# Fitting an antibody Fv to an anti-sigma-factor antagonist

The site on this Methanomicrobiales anti-sigma-factor antagonist poses a mixed chemical problem. Its largely helical surface sets nonpolar side chains beside serines, lysines and an arginine, so a binder has to cover hydrocarbon while compensating any polar groups it removes from water. All structures and binding effects described here come from computation, and none has been measured.

Target sequence: MALCTVREKGDCLIVTLPVSLDHVEAMALEKELREYVAREPKALLCDMSGSEYISSSGLRVFLAIGKKAKESHVHFGVFALTKFVDHIISMTGFTQIIAIYDTEEAAVRAVSRL

Starting Fv: VH: QVQLVQSGAEVKKPGESVKVSCKASGYTFTDYNMHWVRQAPGQGLEWMGWINPENGETQYNEKFKGRVTITADKSTSTAYMELSSLRSEDTAVYYCARGDLDFDYWGQGTTVTVSS VL: DIQMTQSPSSLSASVGDRVTITCKASQNIFDFFAWYQQKPGKAPKLLISSASSLQSGVPSRFSGSGSGTDFTLTISSLQPEDFATYFCQQHFSSSRTFGQGTKVEIK

Modelled complex:
Amino acid sequence: MALCTVREKGDCLIVTLPVSLDHVEAMALEKELREYVAREPKALLCDMSGSEYISSSGLRVFLAIGKKAKESHVHFGVFALTKFVDHIISMTGFTQIIAIYDTEEAAVRAVSRL
Amino acid sequence: QVQLVQSGAEVKKPGESVKVSCKASGYTFTDYNMHWVRQAPGQGLEWMGWINPENGETQYNEKFKGRVTITADKSTSTAYMELSSLRSEDTAVYYCARGDLDFDYWGQGTTVTVSS
Amino acid sequence: DIQMTQSPSSLSASVGDRVTITCKASQNIFDFFAWYQQKPGKAPKLLISSASSLQSGVPSRFSGSGSGTDFTLTISSLQPEDFATYFCQQHFSSSRTFGQGTKVEIK
Repeated sequence: MALCTVREKGDCLIVTLPVSLDHVEAMALEKELREYVAREPKALLCDMSGSEYISSSGLRVFLAIGKKAKESHVHFGVFALTKFVDHIISMTGFTQIIAIYDTEEAAVRAVSRL
Repeated sequence: QVQLVQSGAEVKKPGESVKVSCKASGYTFTDYNMHWVRQAPGQGLEWMGWINPENGETQYNEKFKGRVTITADKSTSTAYMELSSLRSEDTAVYYCARGDLDFDYWGQGTTVTVSS
Repeated sequence: DIQMTQSPSSLSASVGDRVTITCKASQNIFDFFAWYQQKPGKAPKLLISSASSLQSGVPSRFSGSGSGTDFTLTISSLQPEDFATYFCQQHFSSSRTFGQGTKVEIK
């Protein structure tokens, strides 16, 4: 059973992430996201509007996916962070490592300018 | 394999500046942040700051704000740390370390001695 | 800054002993925590990431546990090559901080 749901919007894949992104789900999450990167969309954009928590293990998935996406010329980004997840990502300095957008519309607009 | 090779030991006088280099190989230089960490003789580890070599953004430990400058040259895959207005308490081994969260590879260290 | 306090500051143990080192954070850092080993004259080496994940090539006698504020490094059967100083580190804040270190000496 998939952790994520996926939809297409233009040349982008929009992936809705689960409520918790911790060590329990990290391996399965990475596997699913790698499969989406392998389709070589213009961008892989993760909807985090339903995500309430992310651990260090969860952030490492984003690091791995971001590097894989870069190798495959796929733009990788996340959007619609909840308050707590935004705090963790900001505190860790992760905002300087991955693309982060306020909304799906902002993310899609940024990709169209690539 | 990942390697971080630092410039050689330096002997400086108080008030001078030192610039330490860290040349990266075995990975894509712009994929990881580069950190600088120092260790005074017989002391623990002290984080100085980091640079994102892709875009040049930096963050510094407030203790060193105004005295430390971290830069990166994408064309040579080399990071630099410059510490100005040196004092005797700046005598330490200076390390570069790769990582976005924790530090998985470290340079061999550069000894900087500040004495009159 | 998030303060990291290790204990003990040093210990002496025999080959084969079980060794435990603790580290306390001044605030909740969840699992944003690492252990490093440093031998004299060498750079630190990452042992454990995310509080409990062993790095590749690190012997299985090393283990890490804890989350939140209290973290533990355990060496189940001390070997001569484990004679070193161990540092904890938080990476919850972009401004990384380390514990003061624990020196492990062989009796």

Numbering runs sequentially along each chain, without an antibody scheme. Binder residues are marked heavy or light, and unmarked residues belong to the target.

## The flanks of the site

The first variant combines light Phe30→Thr and light Asp31→Asn. The phenylalanine rests on Tyr53 and Phe84, while the aspartate lies against Ser55 and Ser56 and hydrogen-bonds to the Ser56 backbone. This variant is predicted to be a far weaker binder than the starting design. It cannot be placed reliably on the target, so no contacts are available to explain the loss.

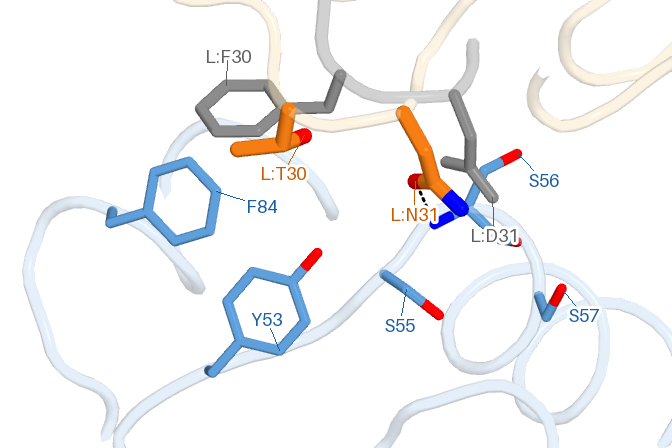
Light Phe30→Thr and Asp31→Asn near Tyr53, Ser56 and Phe84, with old side chains gray, new ones orange and target residues blue. Each close-up shows one of several predicted models, with close polar atoms joined by dashes; only those that persist from model to model count as bonds in the text.

Heavy Glu57→Lys reverses the charge of a residue that only grazes Gln96. Predicted binding improves, and the variant becomes the working design. The lysine touches Gln96 just as lightly, so direct contacts do not explain the gain.

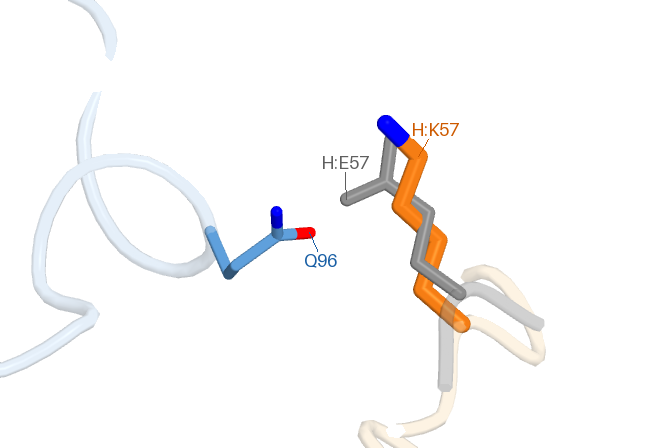
Heavy Glu57→Lys beside Gln96.

## Arg60 and the nonpolar surface

Heavy Asn55→Leu and heavy Leu101→Trp replace a marginal neighbour of Gln96 and a leucine lying against Arg60 and Leu63. The expected effect on affinity is detrimental. Heavy Leu55 makes no lasting contact, the tryptophan trades Leu63 for Leu59 and Phe94, and hydrogen bonds to Ser56 and the Gln96 backbone disappear elsewhere. The bulky indole may shift the Fv, although the two substitutions cannot be separated.

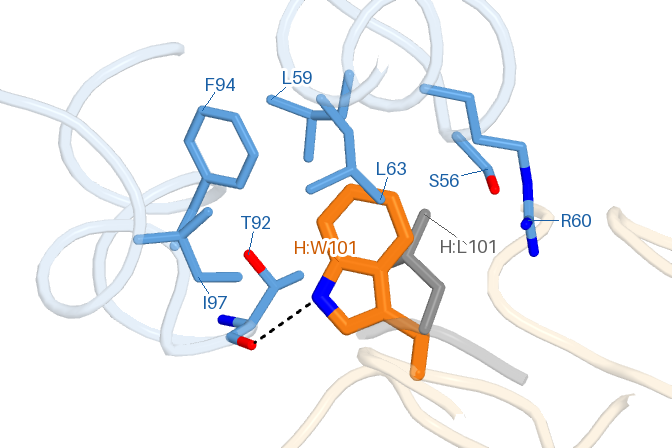
Heavy Leu101→Trp among Leu59, Arg60, Leu63 and Phe94.

Heavy Glu54→Trp comes with light His91→Tyr. The glutamate forms a salt bridge with Lys70, and the histidine hydrogen-bonds to Ser56 and Arg60. Following these substitutions, the complex shows improved predicted binding, and both are carried forward. The tyrosine keeps both hydrogen bonds and adds packing against Ser56, whereas the tryptophan finds no steady partner. The added packing may contribute, and this particular salt bridge appears dispensable.

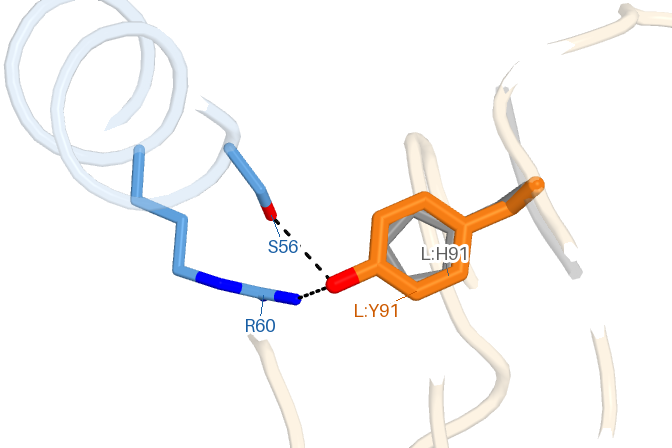
Light His91→Tyr with Ser56 and Arg60.

Heavy Leu101→Asn and heavy Asp102→Gln put two amides in CDR-H3. In the working design, the leucine now contacts Leu59, Arg60, Leu63 and Phe94, and the aspartate pairs with Arg60. The variant is modelled as a far weaker binder. The asparagine merely skims Leu59, Met91 and Thr92, and the glutamine scarcely reaches Arg60. Losing nonpolar packing and a charge pair together is the likely cause.

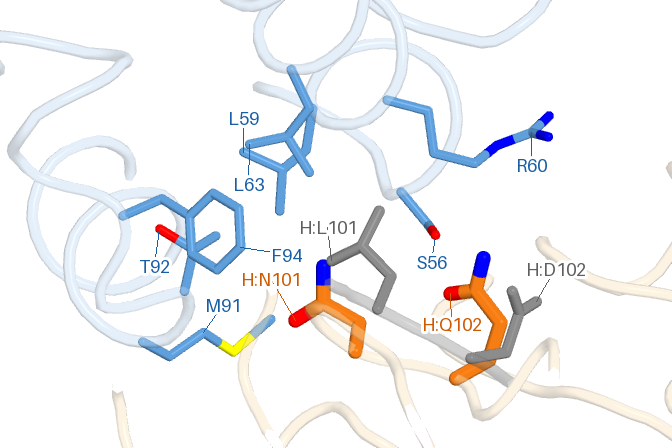
Heavy Leu101→Asn and Asp102→Gln near Leu59, Arg60, Leu63 and Phe94.

Light Phe30→Asp and light Ser94→Thr alter the ring on Tyr53 and Phe84 and a serine that shares a backbone hydrogen bond with Met91. Computed binding deteriorates relative to the working design. Both new residues only brush those partners. A carboxylate probably suits the aromatic pair poorly, and the branched threonine may disturb the backbone geometry.

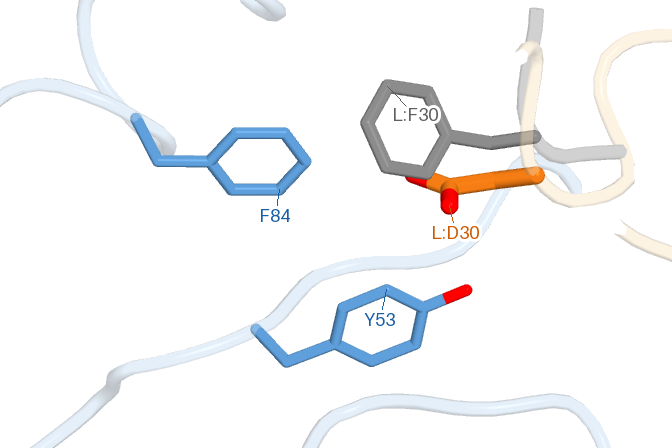
Light Phe30→Asp beside Tyr53 and Phe84.

Light Phe30→Met and light Phe92→Leu replace two rings with aliphatic chains. The first ring meets Tyr53 and Phe84; the second covers Met91, with its backbone bonded to that of Thr92. The predicted effect on affinity is beneficial, and both substitutions enter the working design. The leucine preserves the existing contacts, while the methionine keeps both aromatic partners and adds Ile88. Its flexibility plausibly gives a closer fit, though neither substitution is tested alone.

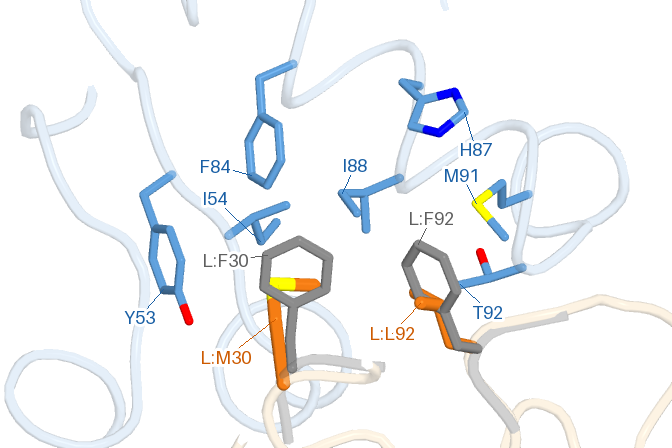
Light Phe30→Met and Phe92→Leu with Tyr53, Phe84, Ile88, Met91 and Thr92.

## The lysine edge and CDR-L3

Heavy Tyr32→Glu puts an acid in place of a ring that leans on Lys67. Following this substitution, modelled binding is essentially unchanged, and the tyrosine stays. The glutamate forms a salt bridge with Lys67, which seems to be worth about as much as the packing it replaces.

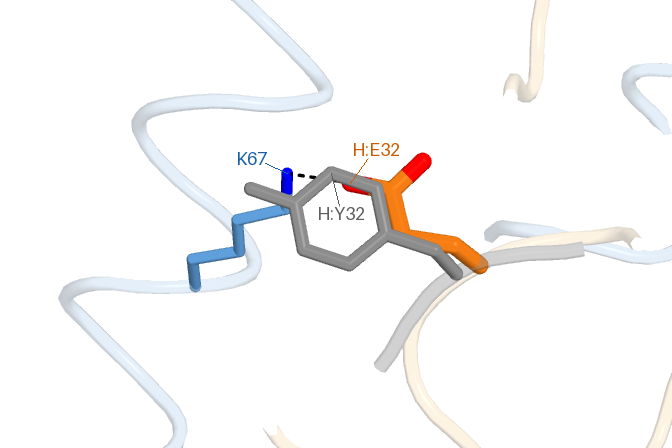
Heavy Tyr32→Glu beside Lys67.

Heavy Asp31→Leu and heavy Asn55→Ser change the charge partner of Lys70 and the asparagine at the fringe of Gln96. The variant is predicted to bind more weakly than the working design. The leucine lies against Lys67, Lys70 and Glu71, and its backbone hydrogen-bonds to Lys67, while the serine has no stable contact. This packing may not repay the lost salt bridge, but heavy Asn52 also loses its bond to the Gln96 backbone, so the cause is uncertain.

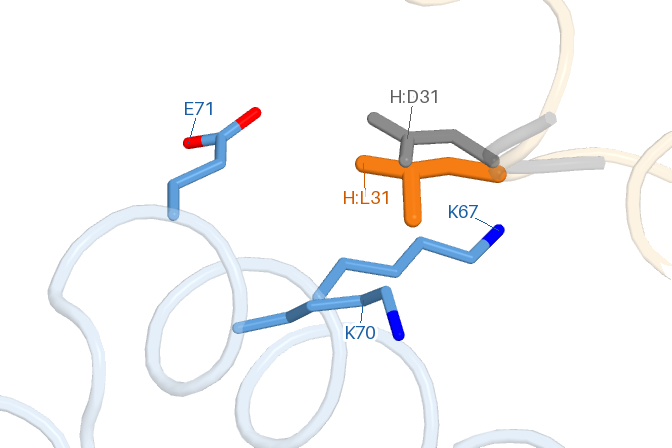
Heavy Asp31→Leu with Lys67, Lys70 and Glu71.

Light Ser93→Gly removes the side chain of a residue in faint contact with Met91. Predicted binding declines. The local contact is unchanged, but the heavy chain rearranges, losing packing on Gly93 and Ile97 and the bond to the Gln96 backbone while gaining packing on Phe94 and Gln96. Glycine may loosen CDR-L3 enough to alter how the whole Fv sits.

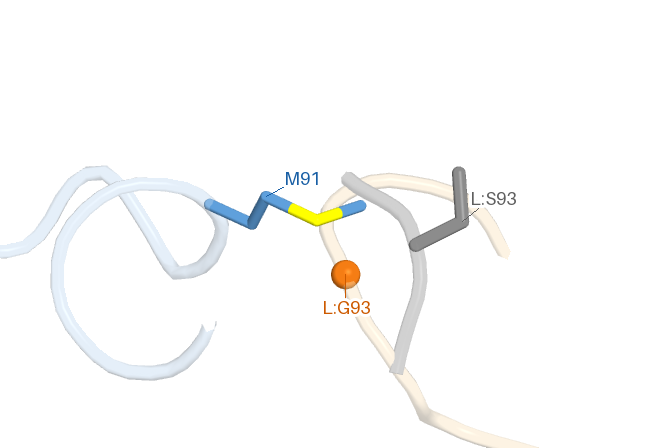
Light Ser93→Gly near Met91.

Heavy Tyr32→Glu and light Ser93→Gly are next made together, replacing the ring on Lys67 and the serine grazing Met91. The computed effect on affinity is unfavorable. The glutamate again pairs with Lys67 and the glycine still skims Met91, but light Leu92 loses its backbone bond to Thr92. Given the two single variants, the glycine is the likelier cause.

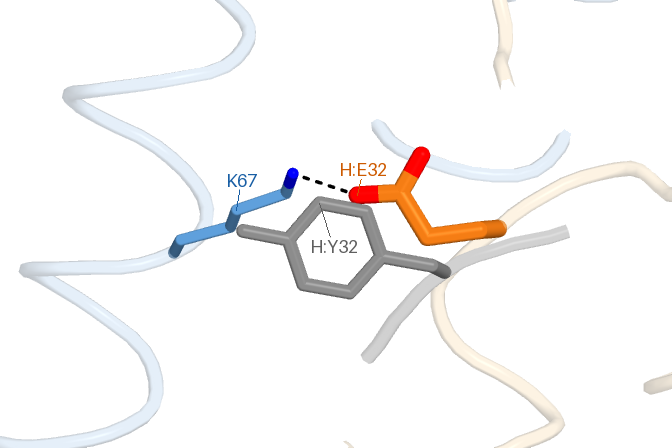
Heavy Tyr32→Glu and Lys67 in the paired variant.

Heavy Tyr32→Glu is then combined with light Tyr91→Val. The heavy-chain tyrosine rests on Lys67, and the light-chain one lies against Ser56 and hydrogen-bonds to it and to Arg60. With these substitutions, the complex shows impaired predicted binding. The glutamate has no steady partner here, and the valine only brushes Thr92. Since the glutamate alone is neutral, the loss probably reflects valine's short side chain, which cannot form hydrogen bonds.

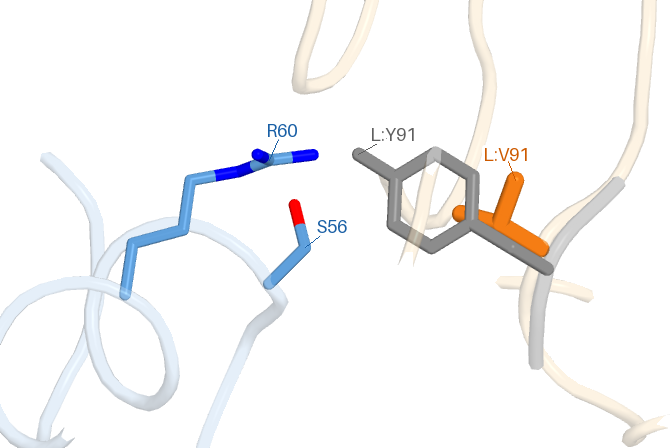
Light Tyr91→Val with Ser56 and Arg60.

## Around Ser56, Leu59 and Thr92

Heavy Tyr32→Ile and light Phe32→Val replace the ring on Lys67 and a ring spanning Ser55, Ser56, Leu59, Ile88 and Thr92. The variant is expected to be a far weaker binder than the working design. The isoleucine hardly reaches Lys67, the valine retains only Ser56, and light Ser50 loses its bond to Arg60. Valine is probably too small to span the surface beneath the phenylalanine, although its effect is not isolated.

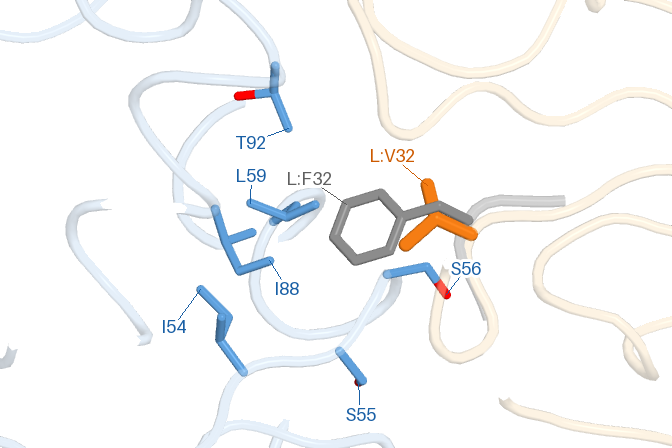
Light Phe32→Val among Ser55, Ser56, Leu59, Ile88 and Thr92.

Heavy Leu101→Ile moves the branch point of the side chain that contacts Leu59, Arg60, Leu63 and Phe94. Modelled binding deteriorates. Isoleucine keeps Arg60 and Leu63 but no longer reaches Leu59 or Phe94. Because the isomers are alike in size and hydrophobicity, shape appears to decide the fit.

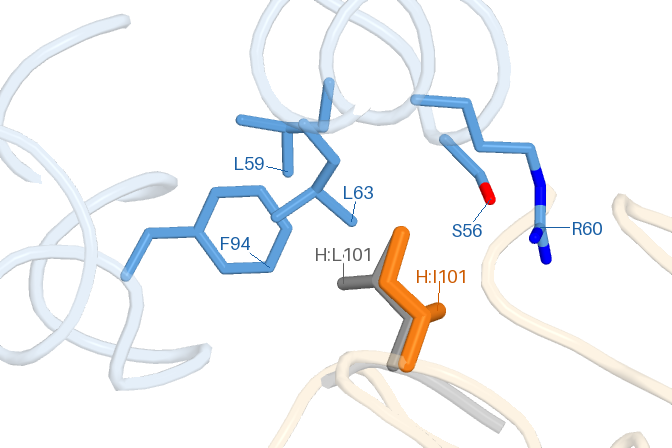
Heavy Leu101→Ile with Leu59, Arg60, Leu63 and Phe94.

Light Asp31→Leu replaces the aspartate that sits against Ser56 and hydrogen-bonds to its backbone. The predicted effect on affinity is strongly detrimental. Leucine only grazes His23 and Ser56, and both light Ser50 and light Tyr91 lose their bonds to Arg60. The aspartate probably anchors this polar network, perhaps by accepting a bond from a free amide at the start of a helix, which a hydrocarbon cannot do.

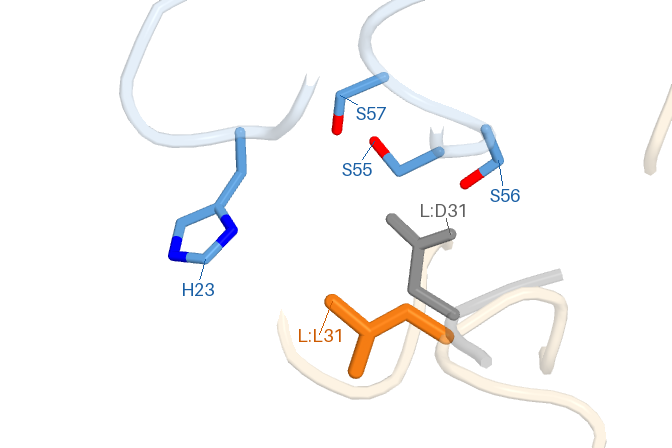
Light Asp31→Leu near His23, Ser55, Ser56 and Ser57.

Light Leu92→Tyr and light Ser93→Arg enlarge adjacent residues. The leucine covers Met91 and shares a backbone bond with Thr92, while the serine just reaches Met91. Following these substitutions, the complex shows weaker computed binding. The tyrosine moves onto Ile88 and gives up the backbone bond; the arginine lies on Met91 and hydrogen-bonds to His87. The larger residues may displace the loop at a cost that the new contacts do not recover.

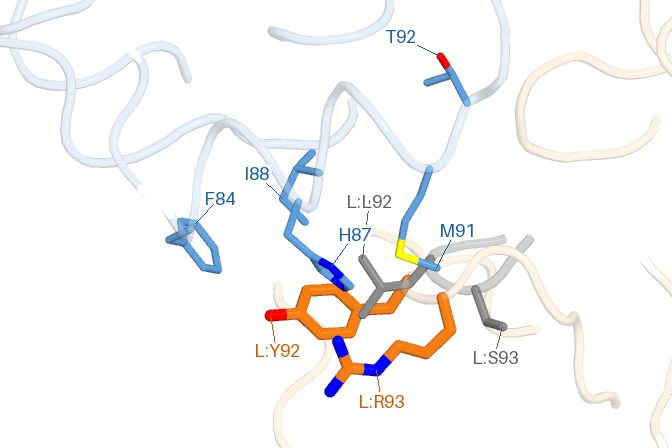
Light Leu92→Tyr and Ser93→Arg with His87, Ile88, Met91 and Thr92.

## The basic side chains

Heavy Asp31→Glu and heavy Asp102→Glu lengthen the acids paired with Lys70 and Arg60, respectively. The variant is predicted to bind about as well as the working design, which keeps its aspartates. Both salt bridges persist, suggesting that the flexible basic side chains accommodate an extra methylene.

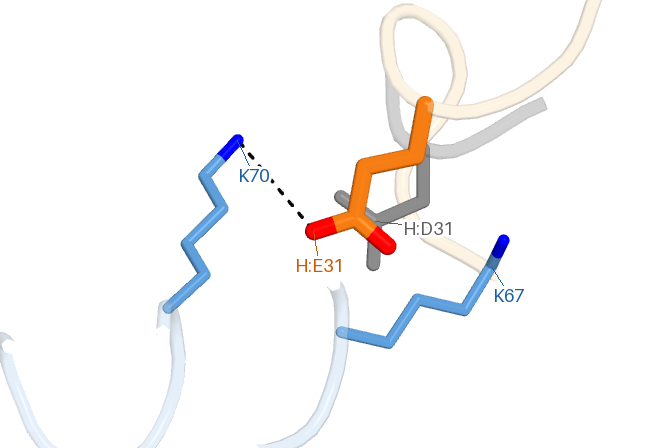
Heavy Asp31→Glu near Lys67 and Lys70.

Heavy Tyr32→Ser exchanges the ring on Lys67 for a small polar group. Predicted binding holds steady, and the substitution is not adopted. Serine makes no lasting contact with the target, which implies that the ring's packing contributes little.

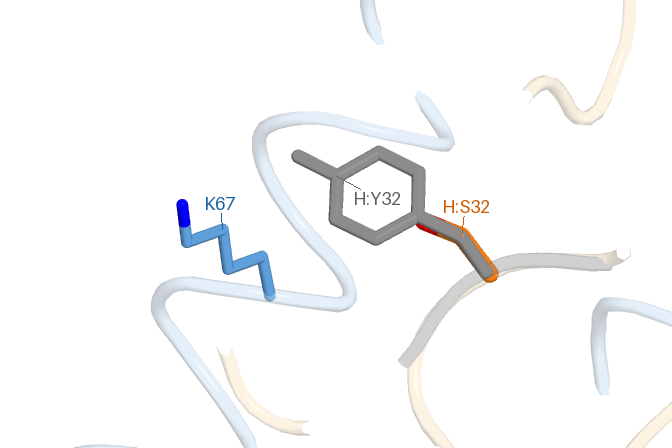
Heavy Tyr32→Ser beside Lys67.

## The whole interface

The best design overall carries heavy Glu54→Trp and Glu57→Lys with light Phe30→Met, His91→Tyr and Phe92→Leu. It is predicted to bind far better than the starting Fv, and its interface is modelled with confidence.

Final Fv: VH: QVQLVQSGAEVKKPGESVKVSCKASGYTFTDYNMHWVRQAPGQGLEWMGWINPWNGKTQYNEKFKGRVTITADKSTSTAYMELSSLRSEDTAVYYCARGDLDFDYWGQGTTVTVSS VL: DIQMTQSPSSLSASVGDRVTITCKASQNIMDFFAWYQQKPGKAPKLLISSASSLQSGVPSRFSGSGSGTDFTLTISSLQPEDFATYFCQQYLSSSRTFGQGTKVEIK

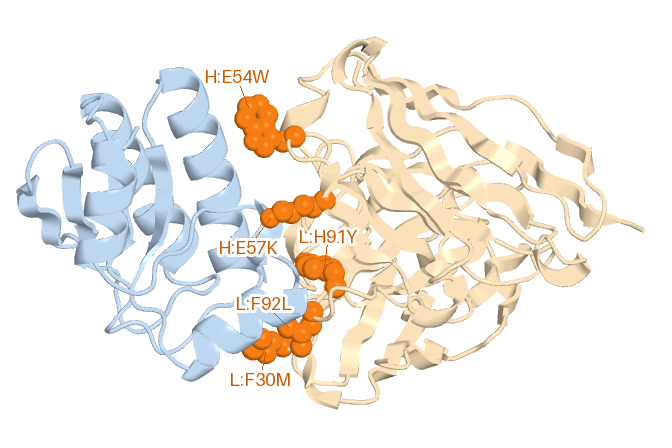
The final complex, with the target pale blue, the binder pale orange and side chains that differ from the start as orange spheres.

On this target, the predictions favor closely fitted nonpolar side chains: leucine at heavy 101 against Leu59, Leu63 and Phe94, phenylalanine at light 32 between Ser56 and Ile88, and methionine at light 30 together with leucine at light 92. Around Ser56 and Arg60, they favor hydrogen bonds from light Asp31 and light Tyr91. Acids at heavy 102 and heavy 31 complement Arg60 and Lys70, and either aspartate or glutamate serves. Heavy 32 is permissive, accepting tyrosine, glutamate or serine.

Single substitutions argue against isoleucine at heavy 101, leucine at light 31 and glycine at light 93. Paired variants argue, less directly, against bulky or polar residues at heavy 101, small polar residues at light 30, valine at light 32 or 91, and changes that break the backbone hydrogen bonds from CDR-L3 to Met91 and Thr92.